User: The target is a MerR family transcriptional regulator from Bacillota: MSMKSIEIANKILEIMDEQYPSEIQEKGAINTLYTIIRSIKETETIPSNVHLKDHARMLIDATANYNLEIIYLLQDLDKELKKNERQR

The starting design is a 74-residue minibinder: SKEAEERKLELIDLFKSTVVYVQKSTPKYIENYKINKAIGKTPESELKNLIKAIKRSIKIIPALKKEIKKLEAQ

Folding the sequences together gives this model.
Amino acid sequence: MSMKSIEIANKILEIMDEQYPSEIQEKGAINTLYTIIRSIKETETIPSNVHLKDHARMLIDATANYNLEIIYLLQDLDKELKKNERQR
Amino acid sequence: SKEAEERKLELIDLFKSTVVYVQKSTPKYIENYKINKAIGKTPESELKNLIKAIKRSIKIIPALKKEIKKLEAQ
């Protein structure tokens, strides 16, 4: 996993900590995304059953907001991870 | 730039697929509301959460469609 991927993941977590402090502790789409991003950062891998585009759609649905910096960061992270998808 | 155009196209695709996703989830929220209300044992707070989810779906679909049109016009 590249250093750029780690930087993007850290930025996503930082924004979520600031904007959704209670929602990241409650069952739902926001908590699920937060957990996935932490796991990607900590293991430096993406689980084969995780698709960041699906979680971006769920985030838009859960917040009723499409104008989120997180959406752009998720797209960037997805691209970076796909460049390095064969890291084992 | 080519990178900026690619990002625009990716965002359009994401928003279009999100409209489809929300359209699929809305009937599920409505069905859940009807079932829970009919059973009569669901806390009122949970019923209100289902209503909030339905209201979010009504709001976000036209907003996404408007944003898709703006991006496609660029």
């Amino acid at each position: 996993m590249s250093m750029k991927s780690i930087e993007i993941a850290n930025k996503i977590l930082e924004i979520m900590d600031e904007q959704y402090p209670s929602e990241i502790q409650e069952k739902g789409a926001i908590n699920t995304l937060y957990t996935i991003i932490r796991s990607i950062k900590e293991t430096e891998t993406i689980p084969s059953n995780v698709h960041l585009k699906d979680h971006a759609r769920m985030l838009i649905d859960a917040t009723a907001n499409y104008n989120l910096e997180i959406i752009y960061l998720l797209q960037d992270l997805d691209k970076e991870l796909k460049k390095n998808e064969r890291q084992r | 730039s080519k990178e900026a155009e690619e990002r625009k196209l990716e965002l359009i695709d994401l928003f279009k697929s999100t409209v489809v996703y929300v359209q699929k989830s809305t009937p599920k929220y409505i069905e859940n509301y009807k079932i829970n209300k009919a059973i009569g044992k669901t806390p009122e707070s949970e019923l209100k959460n289902l209503i909030k989810a339905i209201k979010r779906s009504i709001k976000i679909i036209p907003a996404l469609k408007k944003e898709i049109k703006k991006l496609e016009a660029q």

Where do they meet?

Advisor: All structures and outcomes here are computed, with no experimental check. The site is mostly helical. Target I60, Y66 and Y72 offer nonpolar surface, alongside charged R57, D61, D76 and K79. Binder helix 1 runs across these residues, while helix 2 meets target I60 and the loop carrying A64 and Y66. Each mutant is compared with the incumbent, the best design so far.

User: In binder helix 1, Y29 only grazes target D61. What does Y to R at position 29 do?

Advisor: It gives a predicted gain and is carried forward. R29 forms a salt bridge with target D61, so a long, positive side chain probably suits this acid better than a ring.

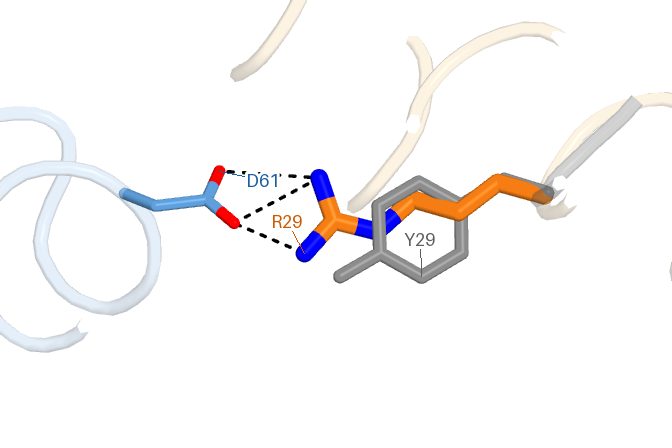
Y to R at position 29 beside target D61, with the old side chain gray, the new one orange and target residues blue. Only one of the repeated predictions is pictured each time, with dashes for its possible hydrogen bonds; some don't hold up in repeat predictions, and the text doesn't count them.

User: Binder F15 rests against target I60 and Y66. What about F to M at position 15?

Advisor: The modelled interface deteriorates sharply. M15 keeps target Y66 but loses I60, and polar links to target Q75 and K53 disappear. A flexible chain seems to fill this space less well than a broad ring.

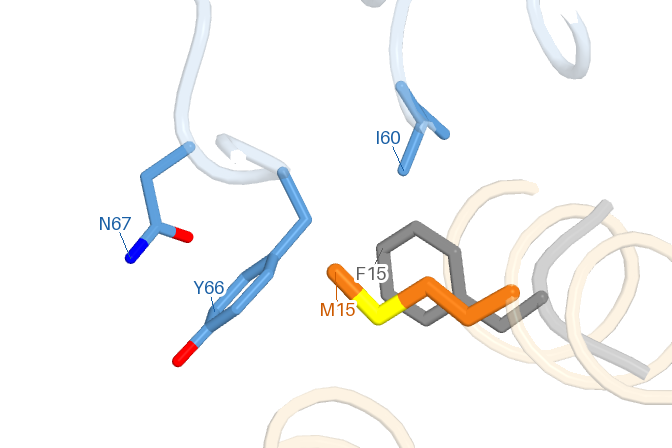
F to M at position 15, with target I60, Y66 and N67.

User: In helix 2, R56 touches target A64 and hydrogen bonds to the backbone of A62. And R to D at position 56?

Advisor: This is predicted to improve binding, and the mutant becomes the incumbent. D56 still touches target A64, while some packing against target I60 and a hydrogen bond to target R57 vanish. The contacts do not explain the gain.

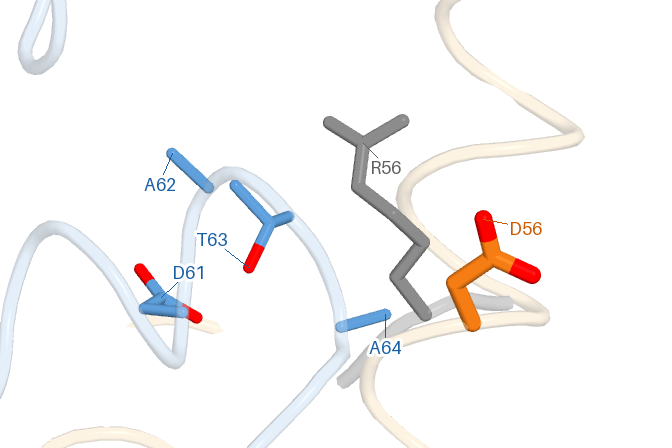
R to D at position 56, with target D61, A62, T63 and A64.

User: The binder's own I60, in helix 2, now contacts just target A64. How does I to L at position 60 fare?

Advisor: The modelled interface improves, so the edit stays. L60 reaches both target I60 and A64. Binder L14 regains target I60 as binder L64 loses it, and R29 adds a hydrogen bond to target D61's backbone. Leucine branches farther from the backbone, which may fit better here.

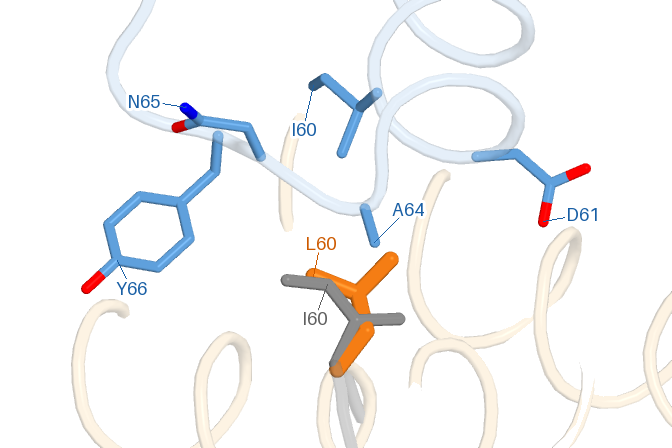
I to L at position 60, with target I60, A64 and Y66.

User: Binder I39, in helix 1, has no lasting target contact. What about I to S at position 39?

Advisor: Predicted binding is essentially unchanged, and the incumbent stands. Serine finds no steady partner either, as expected away from the interface.

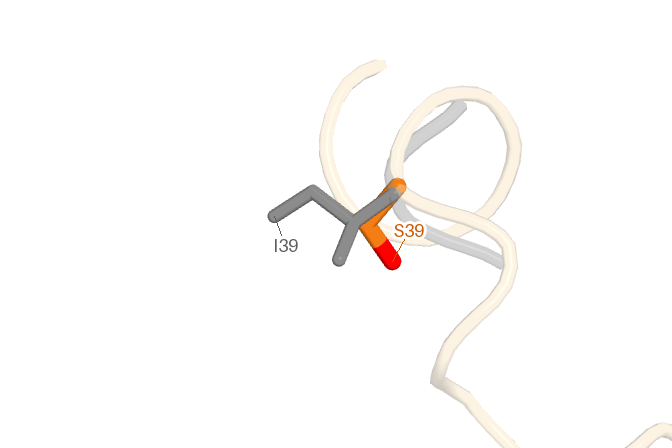
I to S at position 39, with no target residue near enough to draw.

User: Binder L14 lies against target A56 and I60. What follows from L to M at position 14?

Advisor: A predicted loss. M14 touches target K53, A56 and R57 but leaves I60. A hydrogen bond to target R57 appears, while polar links to Q75 and K53 go. Leucine's compact shape probably matters more than methionine's reach.

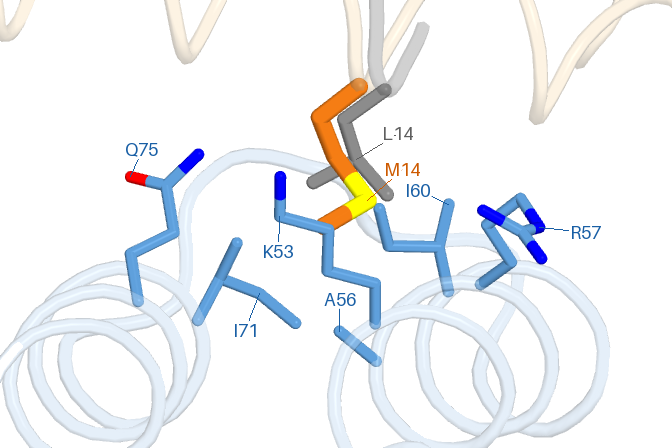
L to M at position 14, with target K53, A56, R57 and I60.

User: Binder L60 sits against target I60 and A64. How about L to Q at position 60?

Advisor: It is predicted to impair binding. Q60 touches target D61 and A64 and hydrogen bonds to Y66 and the D61 backbone, but loses target I60. Polar contacts shift elsewhere too. The new bonds apparently cannot replace the nonpolar fit.

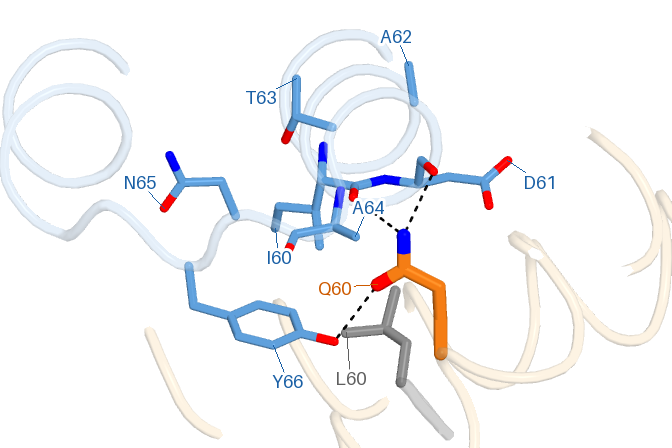
L to Q at position 60, with target I60, D61, A64 and Y66.

User: Back at binder L14, against target A56 and I60, what does L to R at position 14 do?

Advisor: The predicted loss is large. The mutant cannot be placed reliably, so its contacts are unknown. Burying a long, charged side chain in this nonpolar spot is likely costly.

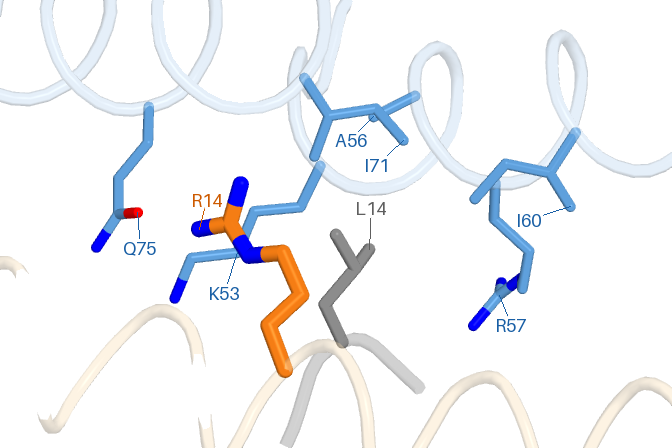
L to R at position 14, with target K53, A56, R57 and I60.

User: Binder S25, in helix 1, hydrogen bonds to target D61. And S to K at position 25?

Advisor: The prediction stays about level, so S25 remains. K25 makes a salt bridge with target D61, but binder R29 loses its bond to that residue's backbone. The two effects may cancel.

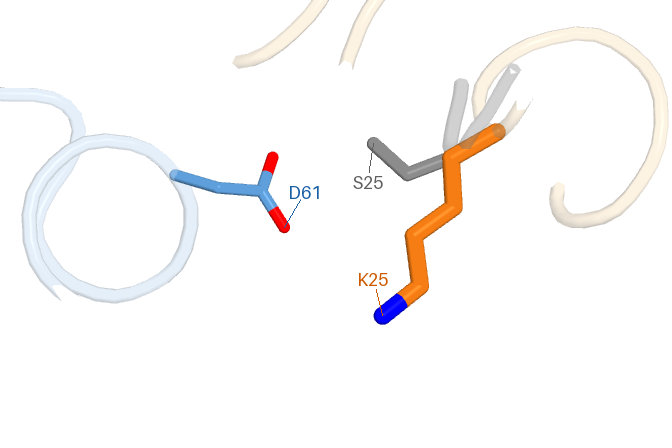
S to K at position 25, with target D61.

User: What about L to V at position 60, where leucine touches target I60 and A64?

Advisor: The modelled interface deteriorates greatly. V60 reaches only target A64, and binder L14 also loses target I60. Valine is probably too short to cover this patch.

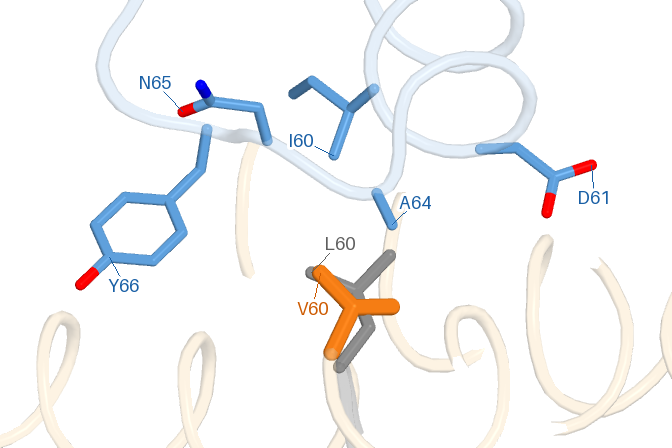
L to V at position 60, with target I60, A64 and Y66.

User: And S to N at position 25, replacing the serine bonded to target D61?

Advisor: There is no clear predicted change, and the edit is not kept. N25 also hydrogen bonds to target D61, apparently doing serine's job.

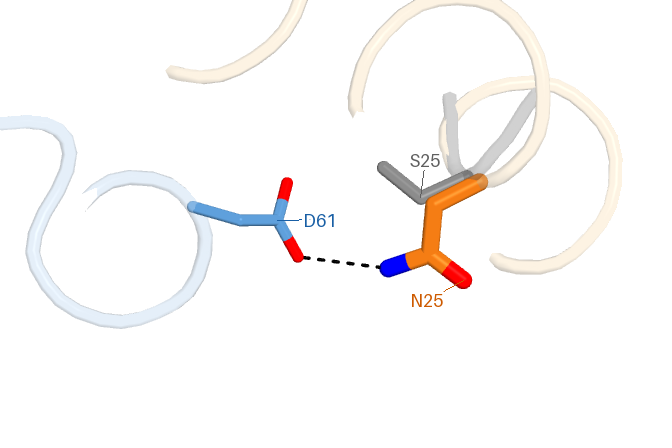
S to N at position 25, with target D61.

User: Binder D13, in helix 1, has a salt bridge with target K53. What does D to E at position 13 do?

Advisor: Predicted binding holds steady, leaving the incumbent in place. E13 keeps the charge but makes no persistent target contact, suggesting that the bridge contributes little.

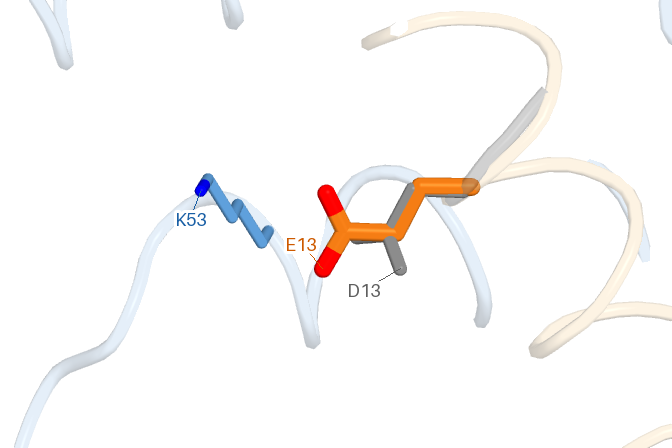
D to E at position 13, with target K53.

User: Binder A63, in helix 2, just brushes target Y66. How does A to I at position 63 fare?

Advisor: It is predicted to impair binding severely. I63 presses against target Y66 and new hydrogen bonds form nearby, yet binder Y21 loses target M58, and binder V22 and S25 lose target D61. The extra bulk may lever helix 1 out of position.

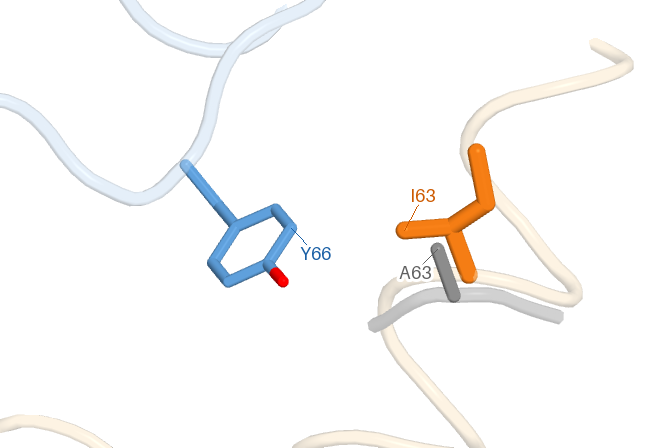
A to I at position 63, with target Y66.

User: Returning to the serine that bonds to target D61, what about S to T at position 25?

Advisor: The modelled interface is about as good as before, and serine stays. T25 keeps the hydrogen bond and adds packing against target D61, seemingly too little to matter.

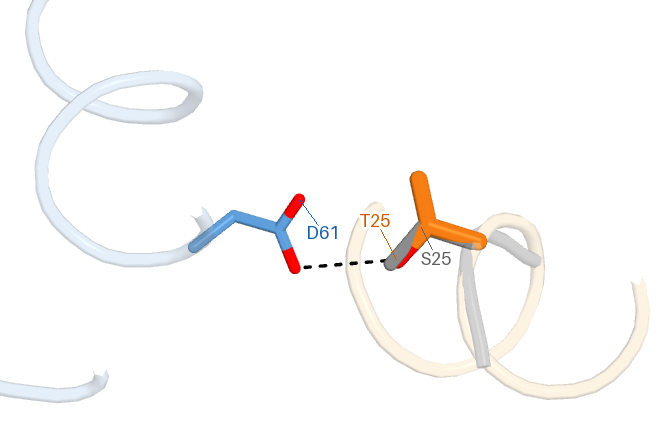
S to T at position 25, with target D61.

User: Binder E10, in helix 1, forms a salt bridge with target K79. What happens with E to Y at position 10?

Advisor: A large predicted loss follows, with no dependable arrangement of the complex. Tyrosine removes the negative charge and adds a bulky ring, and either could be responsible.

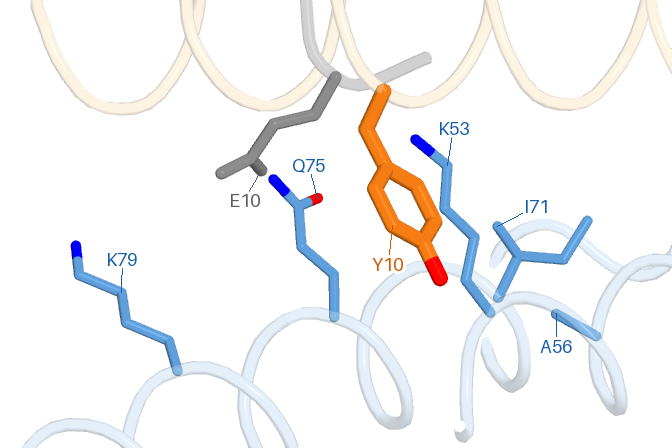
E to Y at position 10, with target K53, Q75 and K79.

User: And D to A at position 13, replacing the aspartate paired with target K53?

Advisor: The edit is neutral in the prediction and is not carried forward. A13 has no stable target contact, again suggesting that this salt bridge is dispensable.

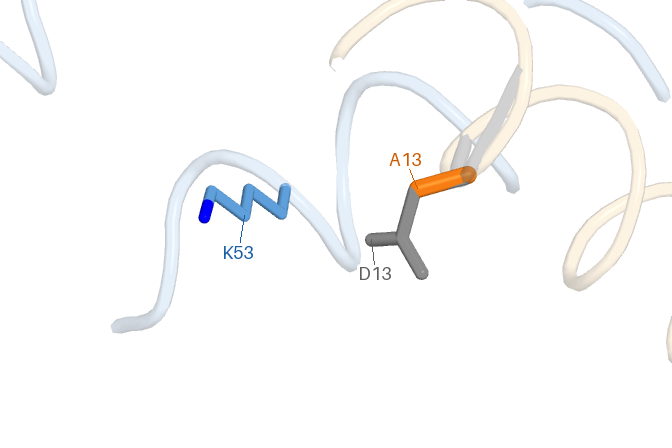
D to A at position 13, with target K53.

User: Binder R7, in helix 1, hydrogen bonds to target Q75 and forms a salt bridge with D76. What about R to I at position 7?

Advisor: Predicted binding suffers a steep loss, and the binder's placement becomes uncertain. Isoleucine's side chain can make neither interaction, so the edit probably removes an anchor.

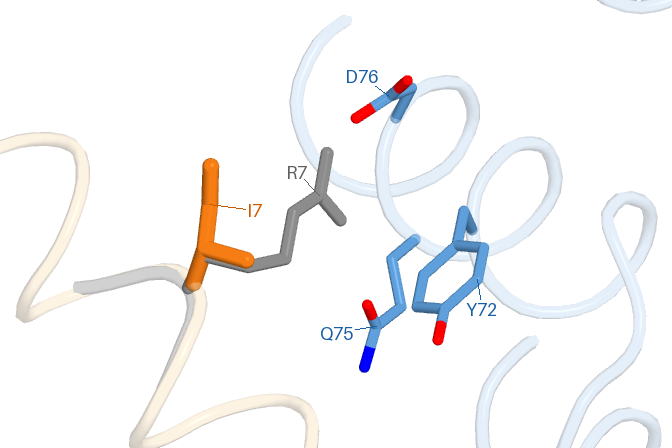
R to I at position 7, laid onto the incumbent's pose, with target Y72, Q75 and D76.

User: Which design ranks best overall?

Advisor: The one combining Y to R at position 29, R to D at position 56 and I to L at position 60. It shows a large predicted gain over the start, with a confidently modelled interface.

Its sequence is: SKEAEERKLELIDLFKSTVVYVQKSTPKRIENYKINKAIGKTPESELKNLIKAIKDSIKLIPALKKEIKKLEAQ

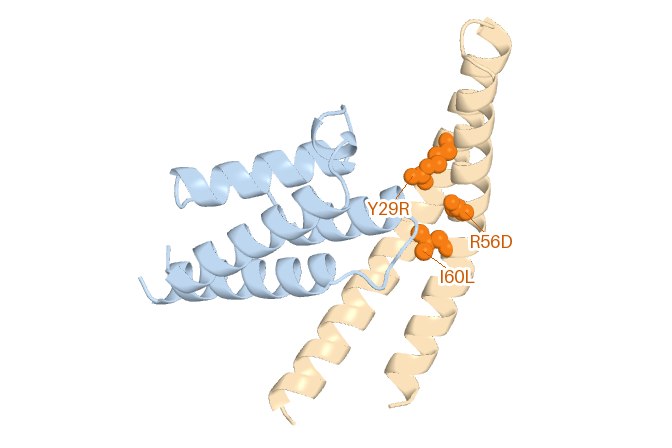
The final complex, with the target pale blue, the binder pale orange and side chains that differ from the start as orange spheres.

User: What does this target want from a binder?

Advisor: The predictions favor a closely fitted nonpolar core over target A56, I60, A64 and Y66, supplied by leucine at binder positions 14 and 60 and phenylalanine at 15. Every less favored residue with a reliable placement at those positions lacks contact with target I60. Binder L11, T18, Y21, V22, L64 and E67 add packing, though no mutant tests them.

Around that core, they favor complementary charges: binder R7 with target D76, binder E10 with target K79, and binder R29 with target D61. Aspartate is preferred to arginine at binder position 56, for unclear reasons. Binder positions 13, 25 and 39 tolerate the substitutions tried.

They argue against methionine at binder position 14 or 15, arginine at 14, a short or polar side chain at 60, bulk at 63, and hydrophobic replacements for the charges at 7 and 10.